The target was a bacterial Dopa 4,5-dioxygenase, and the binder was a nanobody of 122 residues. The site was a patch of short helices and loops, mostly in the C-terminal part of the target chain.

Target sequence: MPHFPDYHAHVYFDPEEAEEAGALCKAMKDSLGIAMGRVHSRPVGPHPRGSCQMTIPADRIGEALEWMMLNRGRFTVFCHGNSGNDLADHTAHVMWLGPSEALDISQFLPR

Starting nanobody sequence: EVQLVESGGGLVQPGGSLRLSCAASGFTSSILVMAWYRQAPGKGRELVAGIANNGNTAYADSVKGRFTISRDNAKNTLYLQMNSLRPEDTAVYYCAAIALDVRDPRDDLYYWGQGTLVTVSS

Here is the predicted structure of the unmutated complex.
């Protein structure tokens, strides 16, 4: 019955921080057993900076949020639910750990 | 019922300016994005500019630096300031809104205005 079967958490970083951000995401993966994506040193998709995606099952979201609160340090994390509606997931179904940042939403708008 | 009503179109010389308005009414769900699209004769509809509920904007490359989208949340009104107009900007401009379907958040509800004609001609 959850509307979000899983969540994405995107750790944002500047290019010189990629190794440290990758280590943070690896530590999260090792601690929680959740999936880690590639470390992108440059903006991809809607993301404003380099990013690394973590995929968090719905039943692990509470643990993952707590872990990030304790461990993310200075890194901003953009977290969102995955409902099947990409526009809503990047505009309404969102949480920011740290200061929010502007996303490029053009890819989610109808042509 | 949901309505989007555009205004502000007209005939203008190249280099001129126009400001389009779109009054939105009758919404019962959250608007995620409001946008301007345009359709020139014999061409497909294309995105001109969009603005999300958090203020983030998107612009087509062809209008960047010339057009500015904005939204007055108190009046529920979308604007498009069009400067340095060119003949290739001639089109019918449509206001669009994308709203969350609160009955099923996996779906969007799409709403379109009837359009306002902009003609840029010497």

None of these binders was made or assayed; all structures and outcomes were computed. Residues are numbered sequentially along each chain, not by an antibody scheme.

In the starting model, the nanobody's Leu32, Val33 and Ile98 gathered around target Leu87, while its Tyr37, Leu47 and Tyr110 covered the target's tail from Leu109 to Arg111. CDR2 lay against target Thr91, Ala102 and Ser106, and CDR3 hydrogen-bonded to target Asn85. Each mutant was built on and compared with the template, meaning the best design up to that point.

The first mutant, I98Y, replaced a CDR3 isoleucine that rested on target Leu87 and Pro110. On a quick computational pass, it seemed to hurt binding and was set aside. The tyrosine could not be placed reliably, leaving no new contacts to interpret. A large ring with a polar tip may have fitted poorly between those two nonpolar residues.

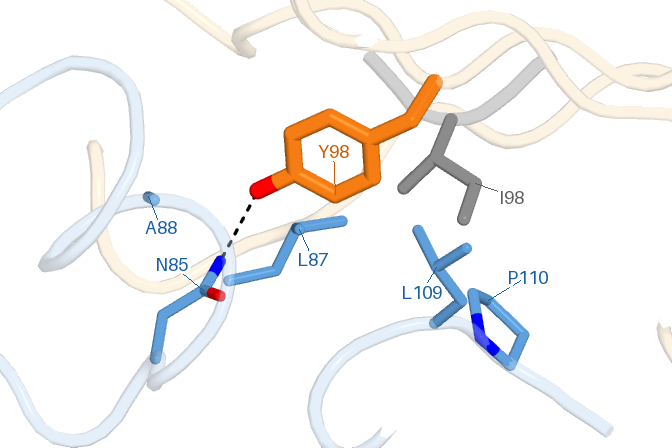
I98Y with target Asn85, Leu87, Leu109 and Pro110, drawn as in all close-ups with the old side chain gray, the new one orange and target residues blue. Dashes in these pictures mark polar contacts in a single prediction; the discussion ignores those that don't recur across predictions.

L100K changed a CDR3 leucine that only grazed target Asn85, Ala88 and His93. Relative to the template, it was predicted to be neutral for binding and was not kept. The lysine leaned on target Ala88 and hydrogen-bonded to His93. Ordering a flexible side chain and stripping away its water may have cost as much as the bond returned.

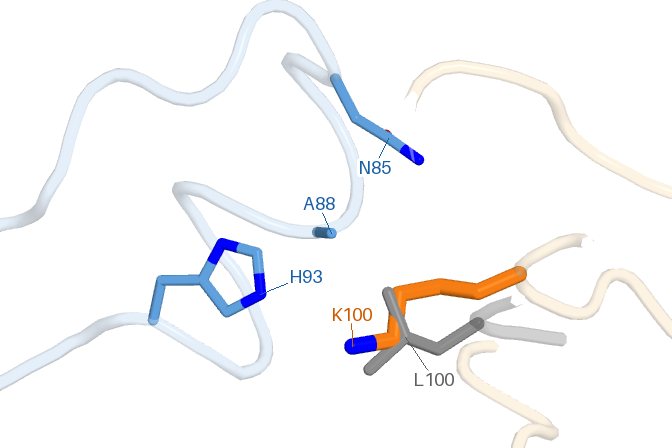
L100K beside target Asn85, Ala88 and His93.

R106T shortened the CDR3 arginine that lay against target Ser83. In terms of modelled binding, it was neither a gain nor a loss, and the template stood. Threonine settled on target Gly84 instead, apparently trading one modest loop contact for another.

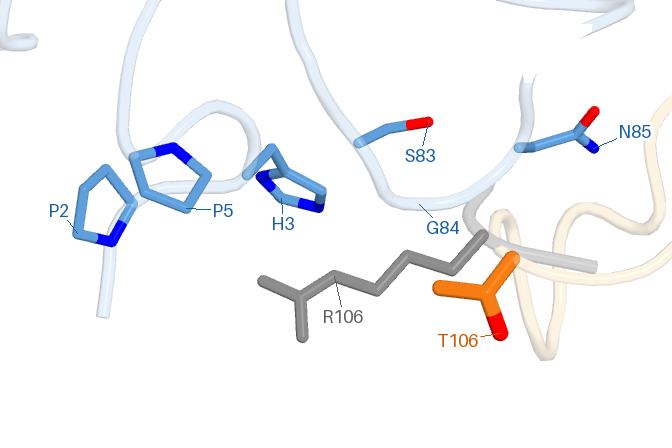
R106T with target His3, Ser83, Gly84 and Asn85.

N53S, in CDR2, replaced an asparagine that made only glancing contact with target Thr91. It was best thought of as a neutral substitution for predicted binding, and asparagine stayed. Serine was just as loosely engaged with Thr91, so exchanging one small polar group for another probably changed little.

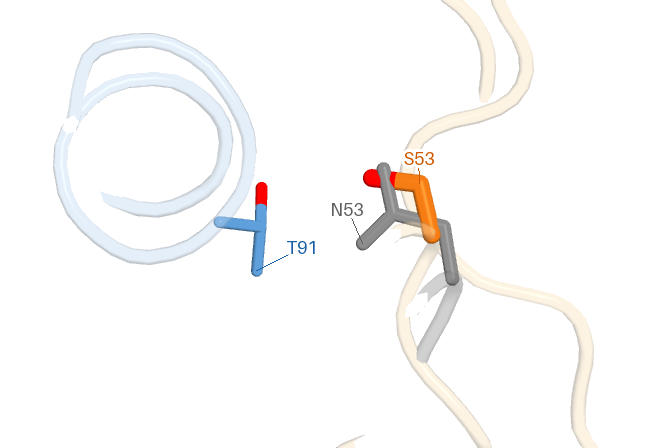
N53S next to target Thr91.

D107I put a hydrophobic side chain in place of a CDR3 aspartate that brushed target Asn85. The mutant seemed binding-neutral in the prediction and was not carried forward. Isoleucine also only skimmed Asn85, which suggested that it found no surface to bury itself against.

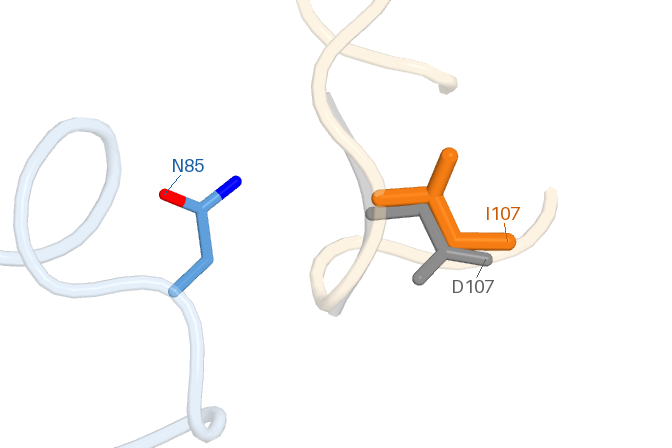
D107I next to target Asn85.

N56M altered the CDR2 asparagine that sat on target Ala102. Compared with the template, it was computed to be neutral for binding, so asparagine was retained. Methionine reached target Leu103 and Ile105 as well as Ala102. The wider nonpolar contact looked suitable, and the contacts did not explain why it brought no gain.

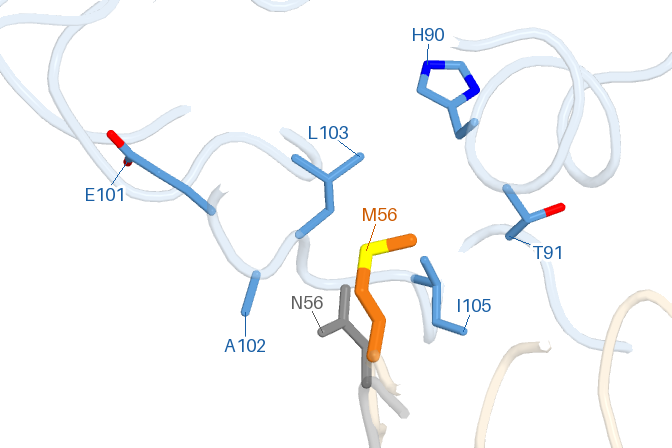
N56M among target Thr91, Ala102, Leu103 and Ile105.

L32S exchanged the CDR1 leucine that covered target Leu87 and Ala88. For predicted binding, this was a step backward, and the template was unchanged. The model gave no dependable placement for the serine. A short, polar side chain probably could not shield this nonpolar helical surface as leucine had.

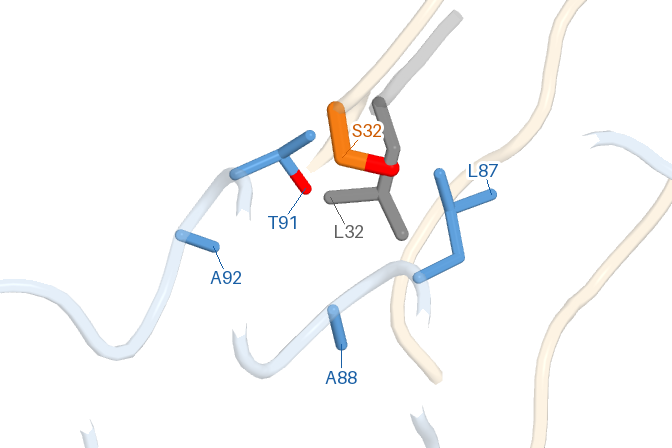
L32S facing target Leu87, Ala88, Thr91 and Ala92.

R106S/D108T changed two CDR3 residues together: Arg106, which touched target Ser83, and Asp108, which hydrogen-bonded to target Asn85. The pair amounted to a neutral change in computed binding and was not adopted. Ser106 only grazed target Ser83 and Asn85, and Thr108 kept faint contact with Asn85 without the hydrogen bond. The original contacts may have been worth little, although opposing effects of the two substitutions could not be excluded.

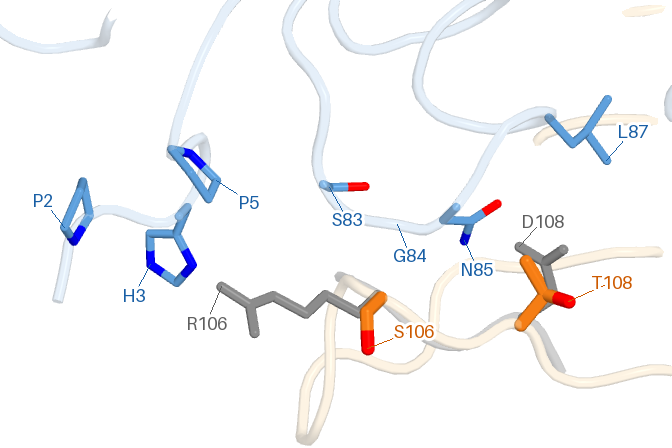
R106S/D108T with target Ser83, Gly84, Asn85 and Leu87.

A58I enlarged a CDR2 alanine whose methyl group met target Ser106. In the model it seemed to help binding, and this mutant became the template. Isoleucine kept Ser106 and extended to target Leu109. Nearby, the nanobody's Asn53 now pressed on target Thr91 and hydrogen-bonded to its backbone. The branched side chain probably filled space that alanine had left open and helped seat CDR2.

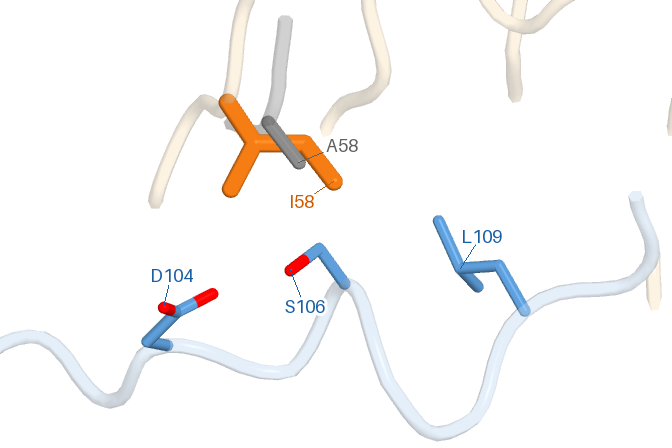
A58I with target Asp104, Ser106 and Leu109.

R106S was then made alone, on a template in which the arginine only skirted target Ser83, Gly84 and Asn85. It was expected to be neutral for binding relative to that template, and arginine remained. Serine rested on Gly84, as threonine had, suggesting again that neither length nor charge mattered much here.

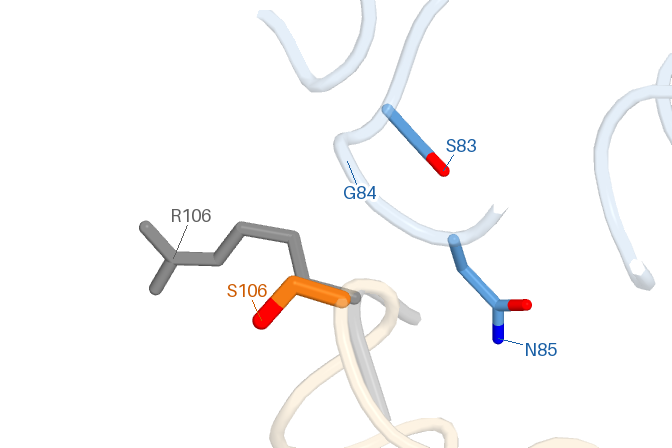
R106S beside target Ser83, Gly84 and Asn85.

N53V replaced the CDR2 asparagine that now contacted target Thr91 and bonded to its backbone. In terms of predicted binding, it was a large improvement, and it joined A58I in the template. Valine gave up the hydrogen bond but lay against both Thr91 and Ala92. The nanobody's Ala52 and Asn54 also closed onto Thr91, and its Asn56 gained a hydrogen bond to the backbone of target Leu103. A compact nonpolar group likely suited the methyl groups of threonine and alanine, allowing the whole loop to fit more closely.

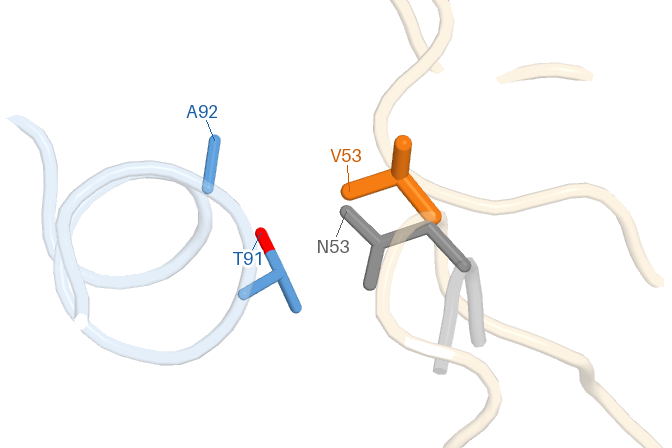
N53V facing target Thr91 and Ala92.

I58A restored the original alanine at a position where isoleucine now touched target Ile105 and Ser106. It was best read as a major downgrade to modelled binding, so isoleucine stayed. Alanine held only Ser106, and the nanobody's Asn56 lost its packing against target Leu103. Bulk at position 58 therefore appeared to support the neighbouring CDR2 contacts even with Val53 present.

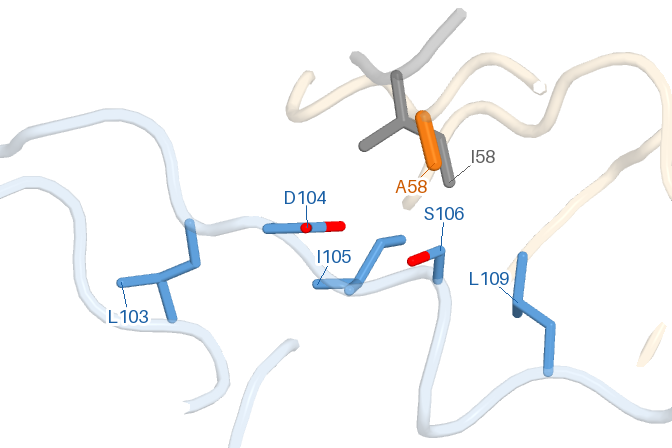
I58A with target Leu103, Ile105, Ser106 and Leu109.

L32M put a longer, unbranched side chain in place of the leucine on target Leu87 and Ala88. The prediction suggested that it hurt binding severely, and it was dropped. Methionine kept both contacts and added target Ala92, but the nanobody's Val53 lost Ala92 and its Asn54 lost target Thr91. The methionine may have intruded on surface that CDR2 had used to better effect.

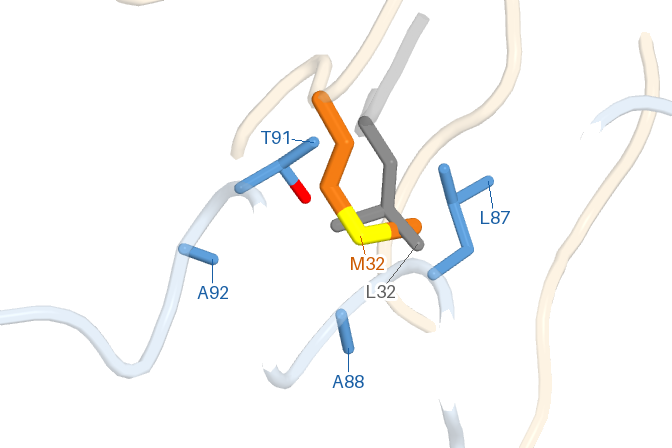
L32M facing target Leu87, Ala88, Thr91 and Ala92.

D108Y introduced an aromatic ring where the CDR3 aspartate hydrogen-bonded to target Asn85. Relative to the template, it was predicted to be strongly detrimental to binding and was not kept. Tyrosine still bonded to Asn85, lay against both Asn85 and target Leu87, and added a hydrogen bond to the Leu87 backbone. These richer contacts did not account for the loss, though accommodating the ring might have strained the loop.

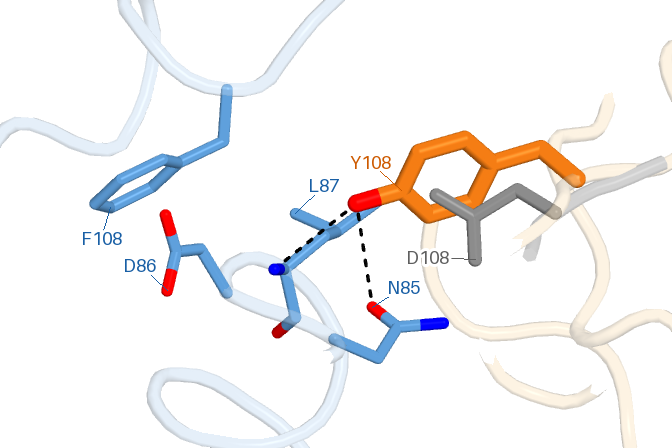
D108Y among target Asn85, Asp86, Leu87 and Phe108.

D107K/D108N replaced two adjacent CDR3 aspartates, the first in slight contact with target Asn85 and the second hydrogen-bonded to it. For computed binding, the pair was an improvement, and both substitutions entered the template. Asn108 preserved the hydrogen bond, while Lys107 added one to Asn85 through its backbone. Removing negative charge near target Asp86 may also have helped. Neither substitution was tried alone, so the gain could not be assigned to either.

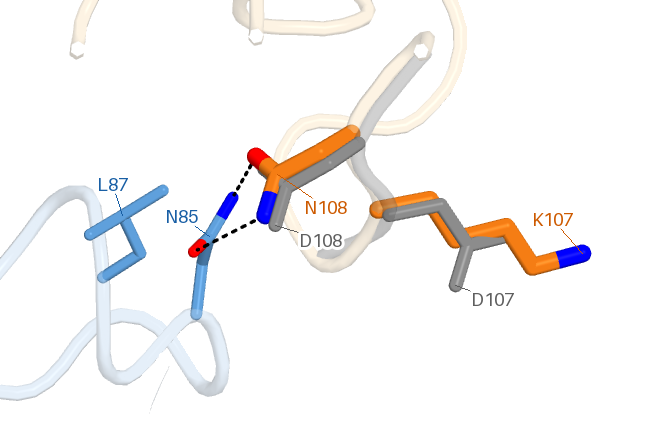
D107K/D108N beside target Asn85 and Leu87.

I58S placed a small polar residue where the CDR2 isoleucine met target Ile105 and Ser106. It counted as a downgrade to predicted binding, and the template was retained. Serine made only marginal contact with target Asp104, Ile105 and Ser106. Like alanine, it was probably too short to span the gap.

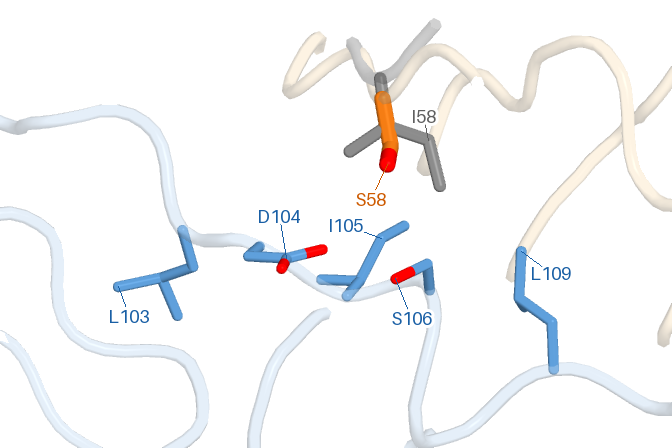
I58S with target Asp104, Ile105, Ser106 and Leu109.

V53A trimmed the CDR2 valine that lay on target Thr91 and Ala92. In the model it seemed to hurt binding, so valine was kept. Alanine made no lasting contact with the target, and the nanobody's Asn54 came away from Thr91. Nonpolar character alone was apparently insufficient without the reach of valine's two methyl groups.

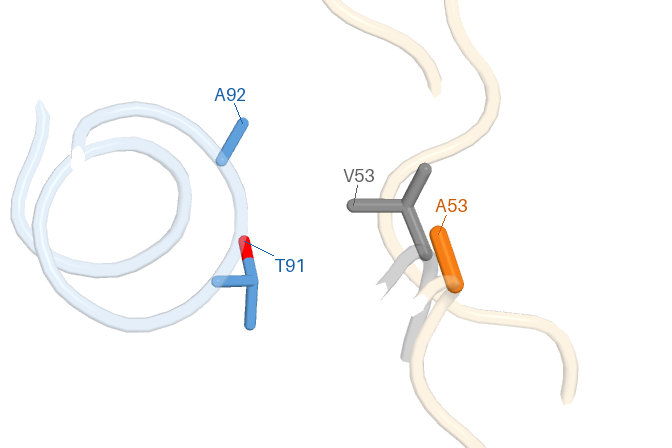
V53A facing target Thr91 and Ala92.

The best design overall was N53V/A58I/D107K/D108N. It was predicted to bind far better than the starting nanobody, and its interface was modelled with confidence.

Final nanobody sequence: EVQLVESGGGLVQPGGSLRLSCAASGFTSSILVMAWYRQAPGKGRELVAGIAVNGNTIYADSVKGRFTISRDNAKNTLYLQMNSLRPEDTAVYYCAAIALDVRDPRKNLYYWGQGTLVTVSS

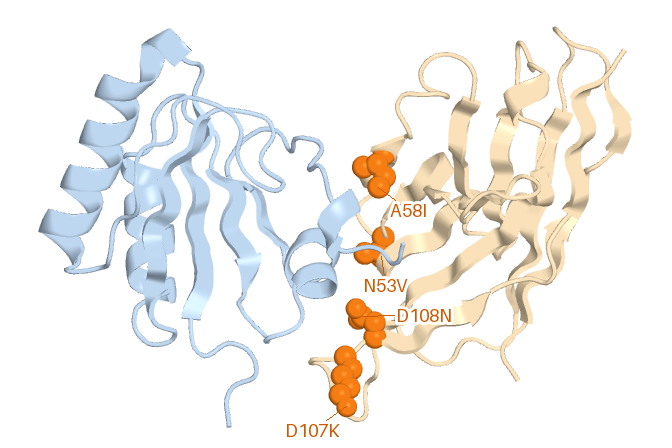
The whole final complex, with the target pale blue, the nanobody pale orange and the N53V/A58I/D107K/D108N side chains as orange spheres.

Taken together, the predictions favored a binder with closely fitted, branched aliphatic side chains at four positions. Leu32 covered target Leu87 and Ala88, and Ile98 bridged target Leu87, Leu109 and Pro110. In CDR2, Val53 met target Thr91 and Ala92, while Ile58 met target Ile105 and Ser106. The nanobody's Val33, Tyr37, Arg45, Leu47 and Tyr110 held the target's tail in the final model, but they were never varied, so their preferences remained unknown.

Around target Asn85, the predictions favored polar contacts: backbone hydrogen bonds from CDR3 and a compact hydrogen-bonding residue at binder position 108, with Lys107 and Asn108 together preferred over two aspartates. Binder positions 56, 100 and 106 tolerated the substitutions tried without benefiting from them. The changes to avoid were shrinking Leu32, Val53 or Ile58, putting methionine at position 32, and putting tyrosine at 98 or 108. Extra contacts by a single residue were a poor guide to predicted binding, and the single substitutions that helped were those that also brought neighbouring binder residues onto the target.